Student: What is the target, and what does its binding site look like?

Tutor: It is a glyoxalase-like domain-containing protein from Actinomycetes, possibly just one domain of it. The site combines a proline-rich loop, a short helix and several strands, with both aromatic and charged side chains.

Student: Here is the target sequence: MGLRVDLTLDTRDAVTLAAFWKLALGYEDEPPPAPFTTRDEWVASFGEDPDDAGGGGAWLRDPAGAGPRLVLLDVPEPKVAKNRLHLDIRVAAGPDPWQGITAKADELVAAGGSVQQVYPGHHIVMTDPEGNEFCVGN

And here is the starting minibinder: RRIYFLSEETERILALALKRSRGRPNPEAARVVAEVFRENGAEVSEIDGSEYYVLIDNQLLRLRMKDGKLYFKRVRR

Folding the sequences together gives this model.
């Protein structure tokens, strides 16, 4: 009898942000339910109310099945303040844990993230392409 | 805006409802959708012959069949 936790992150551009978070978490796109082969096909099978005209979304899952589902949902509101919930990406400890942390941060910068603060030997505070705060540590 | 907070189980039930209602005229299609949800543990309340409230996974959905398409959205609780 365990609770299930899914995460939802509001965004102005779920497609762009999904690419970042798939790389950041090692997540993949969640498949649609059978018999649909793509999420676009699944979504298109439903009617759309013009008064509820919405953006898209992305459904990301951990291929290992261990982490929570991450849903990215297009919303009209921009980010205007610091997020009150952070994700902490914990890189696997290797023979040089700090090098693992910096390597991950460099990868994420190349993908459109930004470094906000470095705590040498411990962790790095970052933002995703939309300014959502998160950390990389071990 | 579409409802994107559905569990995998709720999405499976929706897919089953689409399959079983395919090709049926409304209001029979709507009744089939309602019955699929009821059979899978949802509380279902009819609004009219083509529209229902469905409570499943602690989410209230409004379902409507129109022009051969299923519309749904989460109703804020």
């Amino acid at each position: 009898m365990g609770l299930r936790v899914d995460l939802t992150l509001d965004t102005r551009d779920a497609v762009t942000l999904a690419a970042f978070w798939k790389l950041a978490l090692g997540y993949e796109d969640e498949p649609p339910p059978a018999p649909f082969t793509t999420r676009d096909e699944w979504v298109a099978s439903f009617g759309e109310d013009p008064d509820d005209a919405g953006g898209g979304g992305a459904w990301l899952r951990d291929p290992a099945g261990a982490g929570p589902r991450l849903v990215l949902l297009d919303v009209p509101e921009p980010k205007v303040a610091k997020n009150r919930l952070h994700l902490d990406i914990r890189v696997a400890a290797g023979p040089d844990p700090w090098q693992g942390i910096t390597a991950k941060a460099d990868e994420l910068v190349a993908a459109g993230g930004s470094v906000q603060q470095v705590y040498p030997g411990h962790h790095i505070v970052m933002t995703d392409p939309e300014g959502n705060e998160f950390c990389v540590g071990n | 805006r579409r409802i994107y907070f559905l569990s995998e189980e709720t999405e499976r039930i929706l897919a089953l409802a689409l399959k079983r209602s395919r090709g049926r005229p409304n209001p029979e299609a709507a009744r089939v959708v309602a019955e699929v949800f009821r059979e899978n543990g949802a509380e279902v309340s009819e609004i009219d012959g083509s529209e229902y409230y469905v409570l499943i996974d602690n989410q209230l959905l409004r379902l409507r069949m129109k022009d051969g398409k299923l519309y749904f959205k989460r109703v804020r609780r």

How should I read the results?

Tutor: Every structure and binding outcome here is computed, and none is measured. Each variant is compared with the baseline, the best design so far. We begin with the starting design, which the model cannot place confidently on the target.

Student: What happens with Y4T+L18V in the binder?

Tutor: The variant is less likely to bind, by the model. Both side chains shrink, one in the opening loop and one in helix 1. Without a reliable pose before or after, neither can be singled out, and both are dropped.

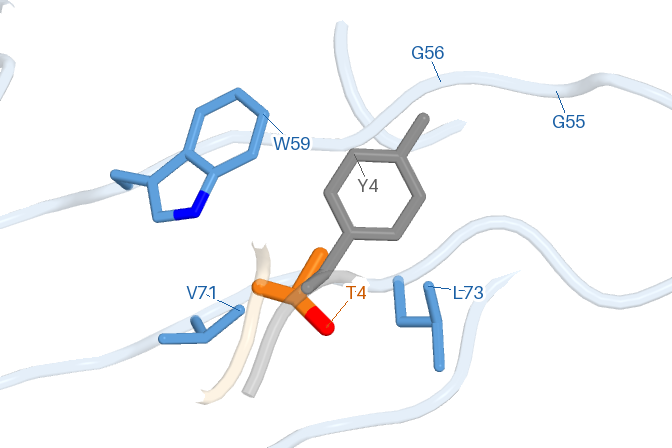
Y4T near target W59, V71 and L73, with the old side chain gray, the new one orange and target residues blue. Only one of the repeated predictions is pictured each time, with dashes for its possible hydrogen bonds; the text goes by what most predictions agree on, which may be fewer bonds.

Student: What about L63I, in strand 3?

Tutor: The predicted chance of binding is about the same. Isoleucine keeps leucine's size and hydrophobicity, and makes no consistent contact with the target. The baseline stays.

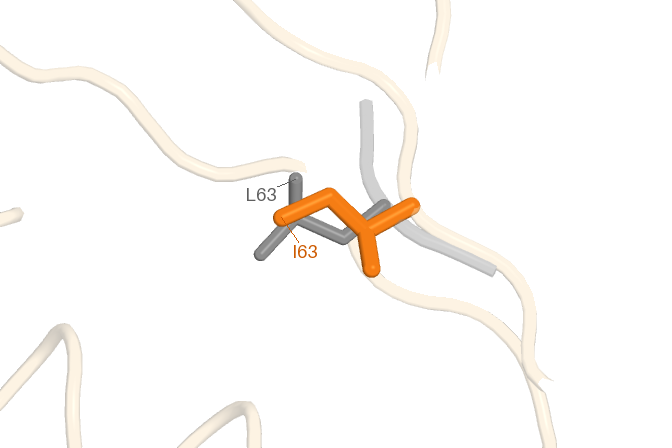
L63I, with no target residue close enough to draw.

Student: And Y4S?

Tutor: The model rates it less likely to bind, so Y4 stays. The pose remains uncertain, but since serine does poorly on its own, tyrosine's large aromatic surface may be useful here.

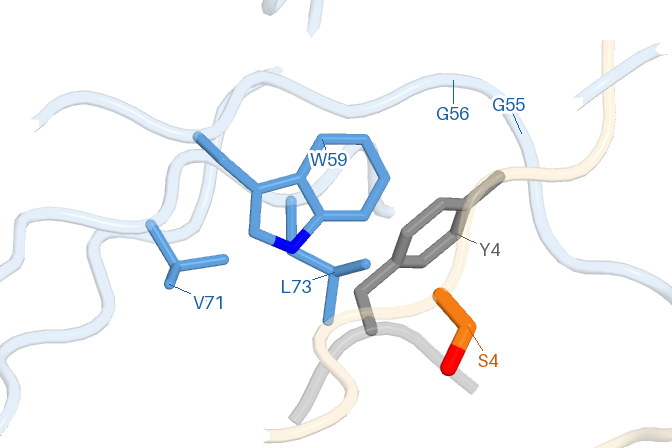
Y4S near target G55, G56, W59, V71 and L73.

Student: How does A15I+L70F fare?

Tutor: Binding becomes less likely in the prediction. The pair adds hydrophobic bulk to helix 1 and strand 4, but no dependable pose shows whether either side chain fits. Neither is kept.

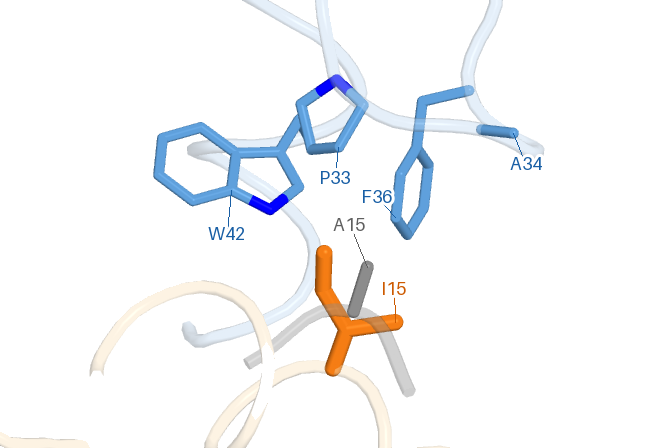
A15I near target P33, A34, F36 and W42.

Student: What does R1K do?

Tutor: It leaves the modelled likelihood of binding essentially unchanged. Lysine preserves the positive charge at the start of the binder and rests against target G55, which brings no clear advantage. R1 remains.

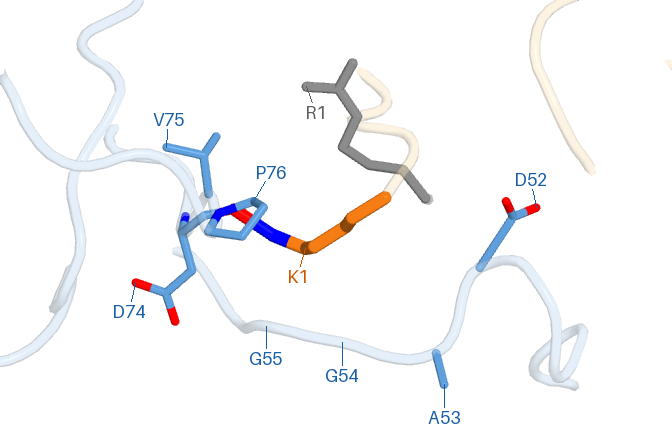
R1K near target D52, G55 and D74, with the old binder laid onto the new pose.

Student: And L14I+L18Y?

Tutor: This pair is less likely to bind, by the model, and is discarded. Helix 1 receives a beta-branched residue, which helices tend to dislike, and a larger aromatic one. The placement is too uncertain for contacts to explain the result.

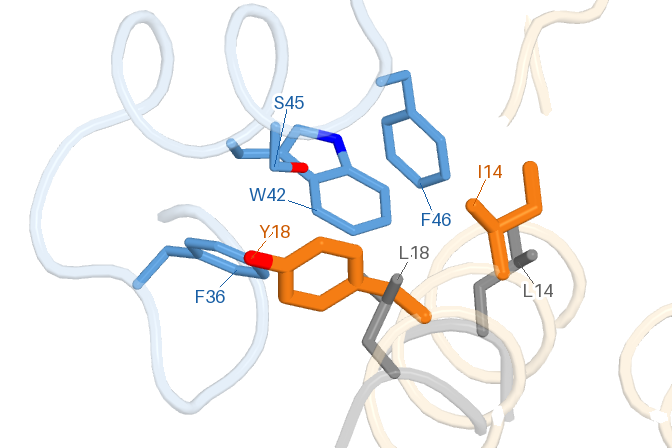
L14I+L18Y near target F36, W42, S45 and F46.

Student: What comes of E11I?

Tutor: The model finds binding less likely. A negative charge on helix 1 gives way to a hydrophobic group. Perhaps the charge matters, though neither design has a settled pose to show it. E11 stays.

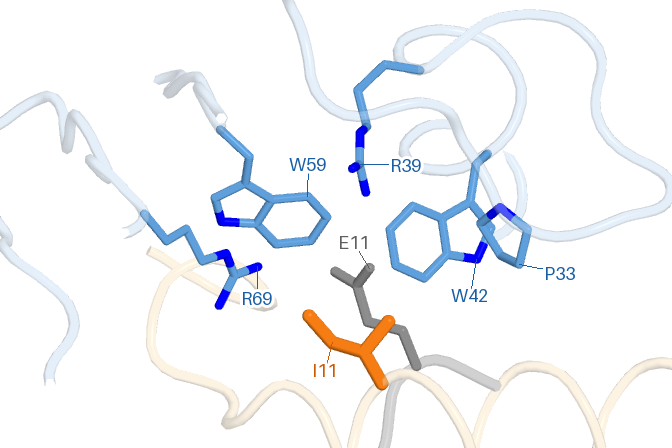
E11I near target P33, R39, W42, W59 and R69.

Student: How about L70S?

Tutor: It is predicted to be less likely to bind, and is set aside. Serine removes hydrophobic surface from strand 4, which could cost packing within the binder or against the target. With no trustworthy pose, that is only a guess.

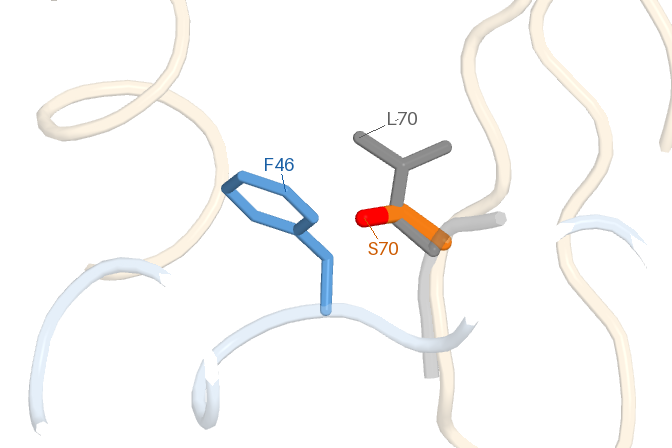
L70S near target F46.

Student: What happens with R2N+E8R?

Tutor: The variant is far more likely to bind, by the model, and becomes the baseline. There is now a pose to read. Binder N2, in the opening loop, hydrogen-bonds to target D52. Binder R8, in helix 1, packs against target E30, forms a salt bridge with it and hydrogen-bonds to the backbone of target P31, although it also sits near the like-charged target R39.

Reversing the charge at position 8 plausibly suits that acidic neighbor. The substitutions arrive together, however, so neither gets sole credit.

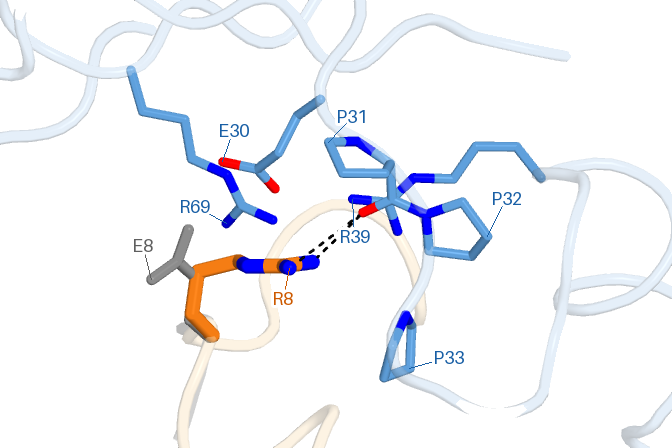
E8R near target E30, P31, P32, P33, R39 and R69.

Student: And K19V?

Tutor: The model judges it more likely to bind, so it is carried forward. The lysine on helix 1 has no lasting target contact, whereas valine settles against target P35. A compact nonpolar side chain probably matches the proline ring better than a flexible, charged one.

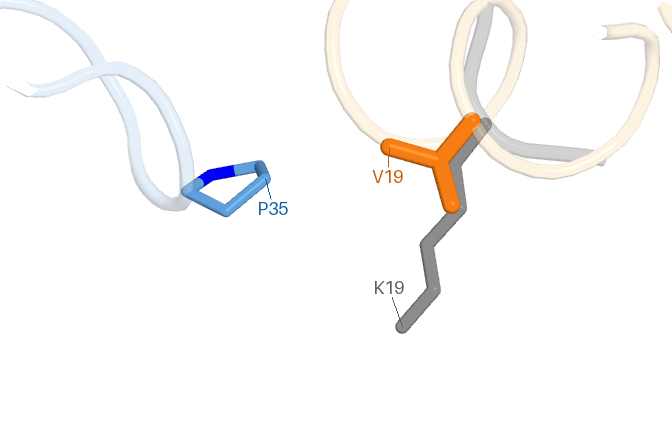
K19V near target P35.

Student: What is the effect of G49P?

Tutor: Predicted binding becomes far less likely. Binder G49 lies in a loop with no regular target contact, yet with proline the model can no longer place the binder reliably. Contacts don't explain this. Glycine allows backbone angles that proline forbids, so the binder's own shape may suffer. G49 is retained.

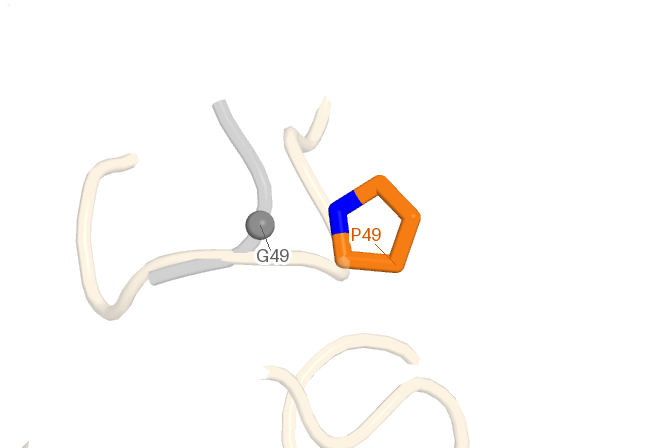
G49P laid onto the earlier design's pose, with no target residue close enough to draw.

Student: What about L14D?

Tutor: That variant is far less likely to bind, by the model. Binder L14, on helix 1, leans on target F46, and with aspartate the confident pose disappears. Putting a charge against an aromatic ring would sacrifice hydrophobic packing and cost the carboxylate its water. Leucine stays.

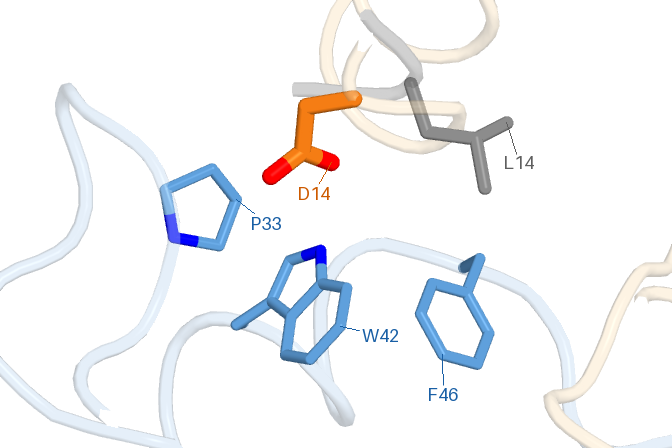
L14D near target P33, W42 and F46.

Student: How does R8F+K73H turn out?

Tutor: It comes out less likely to bind in the model. Binder F8 lies against target P32 and P33 and escapes the like charges of target R39 and R69, but gives up the salt bridge to target E30 and the hydrogen bond to target P31. In strand 4, binder H73 makes a hydrogen bond to target D49 where lysine makes a salt bridge.

Binder E11 gains a hydrogen bond to target W42. The lost charge pairs seem to outweigh these gains, though their shares cannot be separated. The baseline holds.

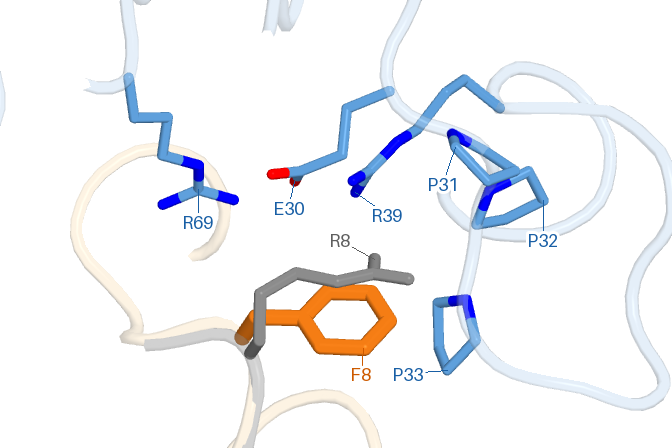
R8F near target E30, P31, P32, P33, R39 and R69.

Student: And E11V?

Tutor: The model makes it far less likely to bind. Binder E11 forms salt bridges with target R39 and R69, despite the nearby negative target E30, and packs against target P33 and W42. Valine keeps that packing and adds target W59, but cannot pair with arginine.

The opening loop shifts too. Binder I3 leaves target V43, while binder Y4 trades target V71 and a hydrogen bond to target G57 for contacts with target R39 and A58. Extra hydrophobic contact apparently cannot replace the charge, which also fits E11I. Glutamate stays.

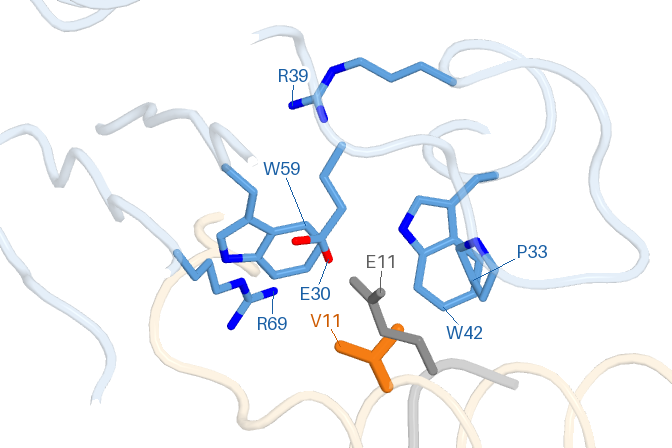
E11V near target E30, P33, R39, W42, W59 and R69.

Student: What does R1Q give?

Tutor: It is about as likely to bind as the baseline, by the model. Binder Q1 still touches target L73, but exchanges contact with target D52, including a hydrogen bond from its own backbone, for a hydrogen bond to the backbone of target D74. Binder R8 also picks up packing with target R69. Like R1K, this suggests a tolerant position, and the baseline is unchanged.

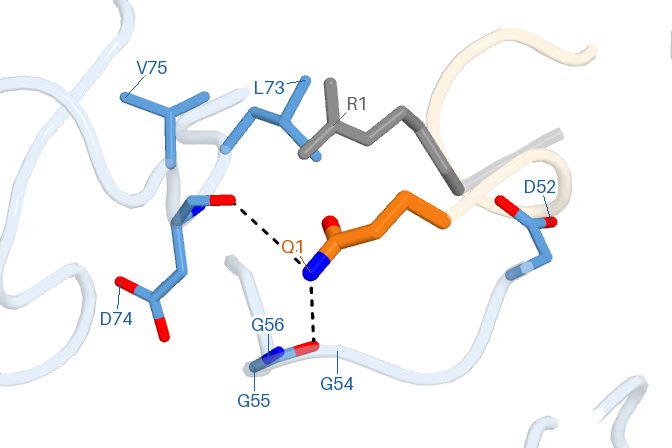
R1Q near target D52, G55, L73 and D74.

Student: How about F72L?

Tutor: Binding is more likely, the model says, and this variant becomes the baseline. In strand 4, phenylalanine packs against target F46, while leucine only grazes it. Meanwhile, binder L18 gains contact with target S45, binder K69 meets target F46, and the backbones of binder L70 and target S45 form a hydrogen bond. Binder I3 loses touch with target W42.

The smaller side chain may let the strand sit closer to the target, so the benefit would come through its neighbors.

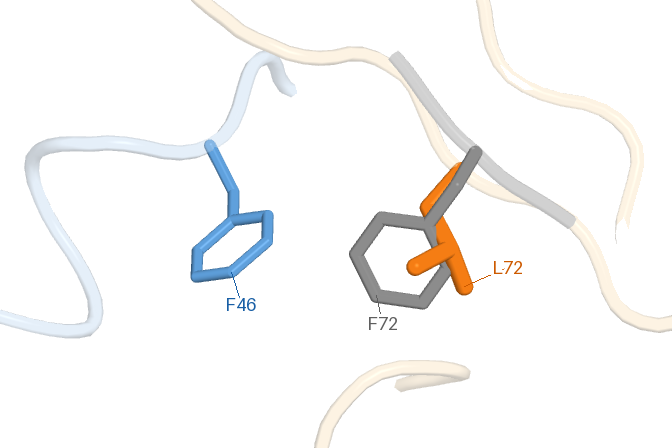
F72L near target F46.

Student: What happens with E11Q+L18V?

Tutor: By the model, it is far less likely to bind, and is not kept. Binder Q11 hydrogen-bonds to target W42 and packs against it and target W59, but both arginine salt bridges are gone. Binder V18 still touches target F36 and S45 but no longer reaches target F46.

Binder Y4 gains a backbone hydrogen bond to target W59 while losing target V71, and binder R1 loses its bond to target D74. Either substitution could contribute to the decline.

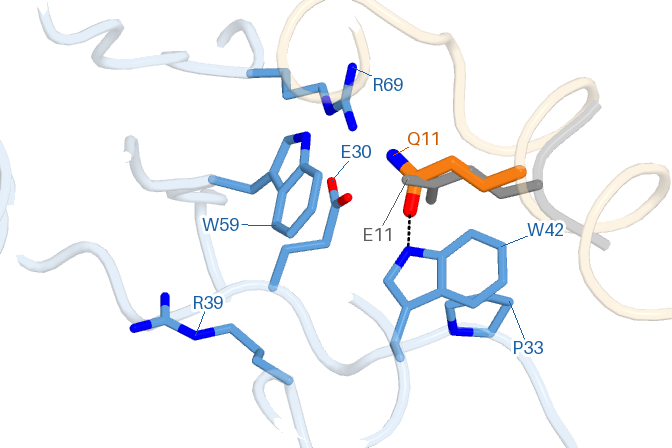
E11Q near target E30, P33, R39, W42, W59 and R69.

Student: And E11Q+S50V?

Tutor: This variant is also far less likely to bind in the prediction, so the baseline stands. Binder Q11 packs against target P33 and W42 but forms no salt bridges. Loop position 50 has no stable target contact as serine or valine. Binder Y4 gains a backbone hydrogen bond to target W59 and binder L72 packs against target F46, while binder F5 loses target L73.

Glutamine is close to glutamate in shape, so the missing charge is the likeliest cause, consistent with every substitution at position 11. An indirect effect of S50V remains possible.

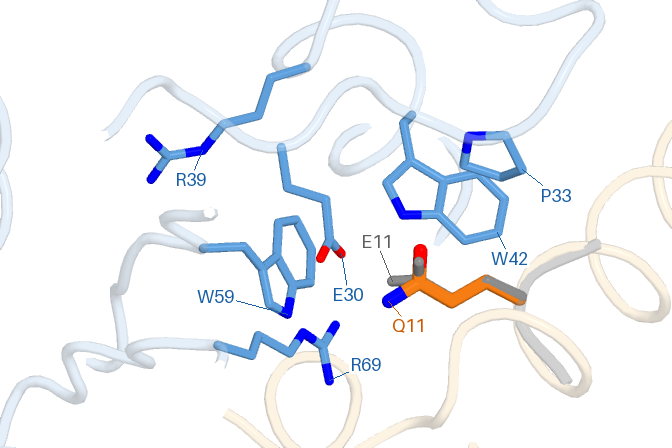
E11Q near target E30, P33, R39, W42, W59 and R69.

Student: Which design is best overall?

Tutor: The one carrying R2N+E8R+K19V+F72L. It is far more likely to bind than the start, by the model, and its predicted interface is confident.

Its sequence is: RNIYFLSRETERILALALVRSRGRPNPEAARVVAEVFRENGAEVSEIDGSEYYVLIDNQLLRLRMKDGKLYLKRVRR

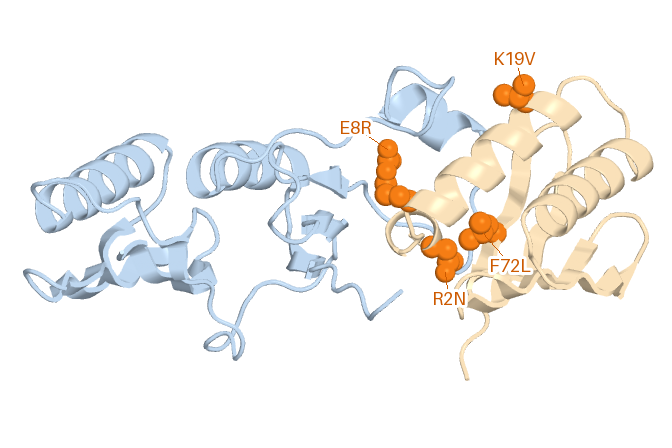
The whole final complex, with the target pale blue, the binder pale orange and side chains that differ from the start as orange spheres.

Student: So what does this target want from a binder?

Tutor: The predictions favor matched charges around a hydrophobic center. Binder E11 pairs with target R39 and R69, binder R8 with target E30, and binder K73 with target D49, with the clearest evidence at position 11. Along helix 1, nonpolar L14, A15, L18 and V19 cover target P33, P35, F36, W42 and F46.

In the binder's opening loop, the predictions favor aromatic Y4 against target W59, V71 and L73, flanked by hydrophobic I3 and F5, with polar N2 reaching target D52. Binder strand 4 uses the backbone of L70 to hydrogen-bond to target S45 and G47, and does better with leucine than phenylalanine at position 72.

Binder position 1 tolerates lysine or glutamine. The predictions argue against removing the negative charge at 11, placing aspartate at 14, shrinking Y4 or L70 to serine, and putting proline at 49.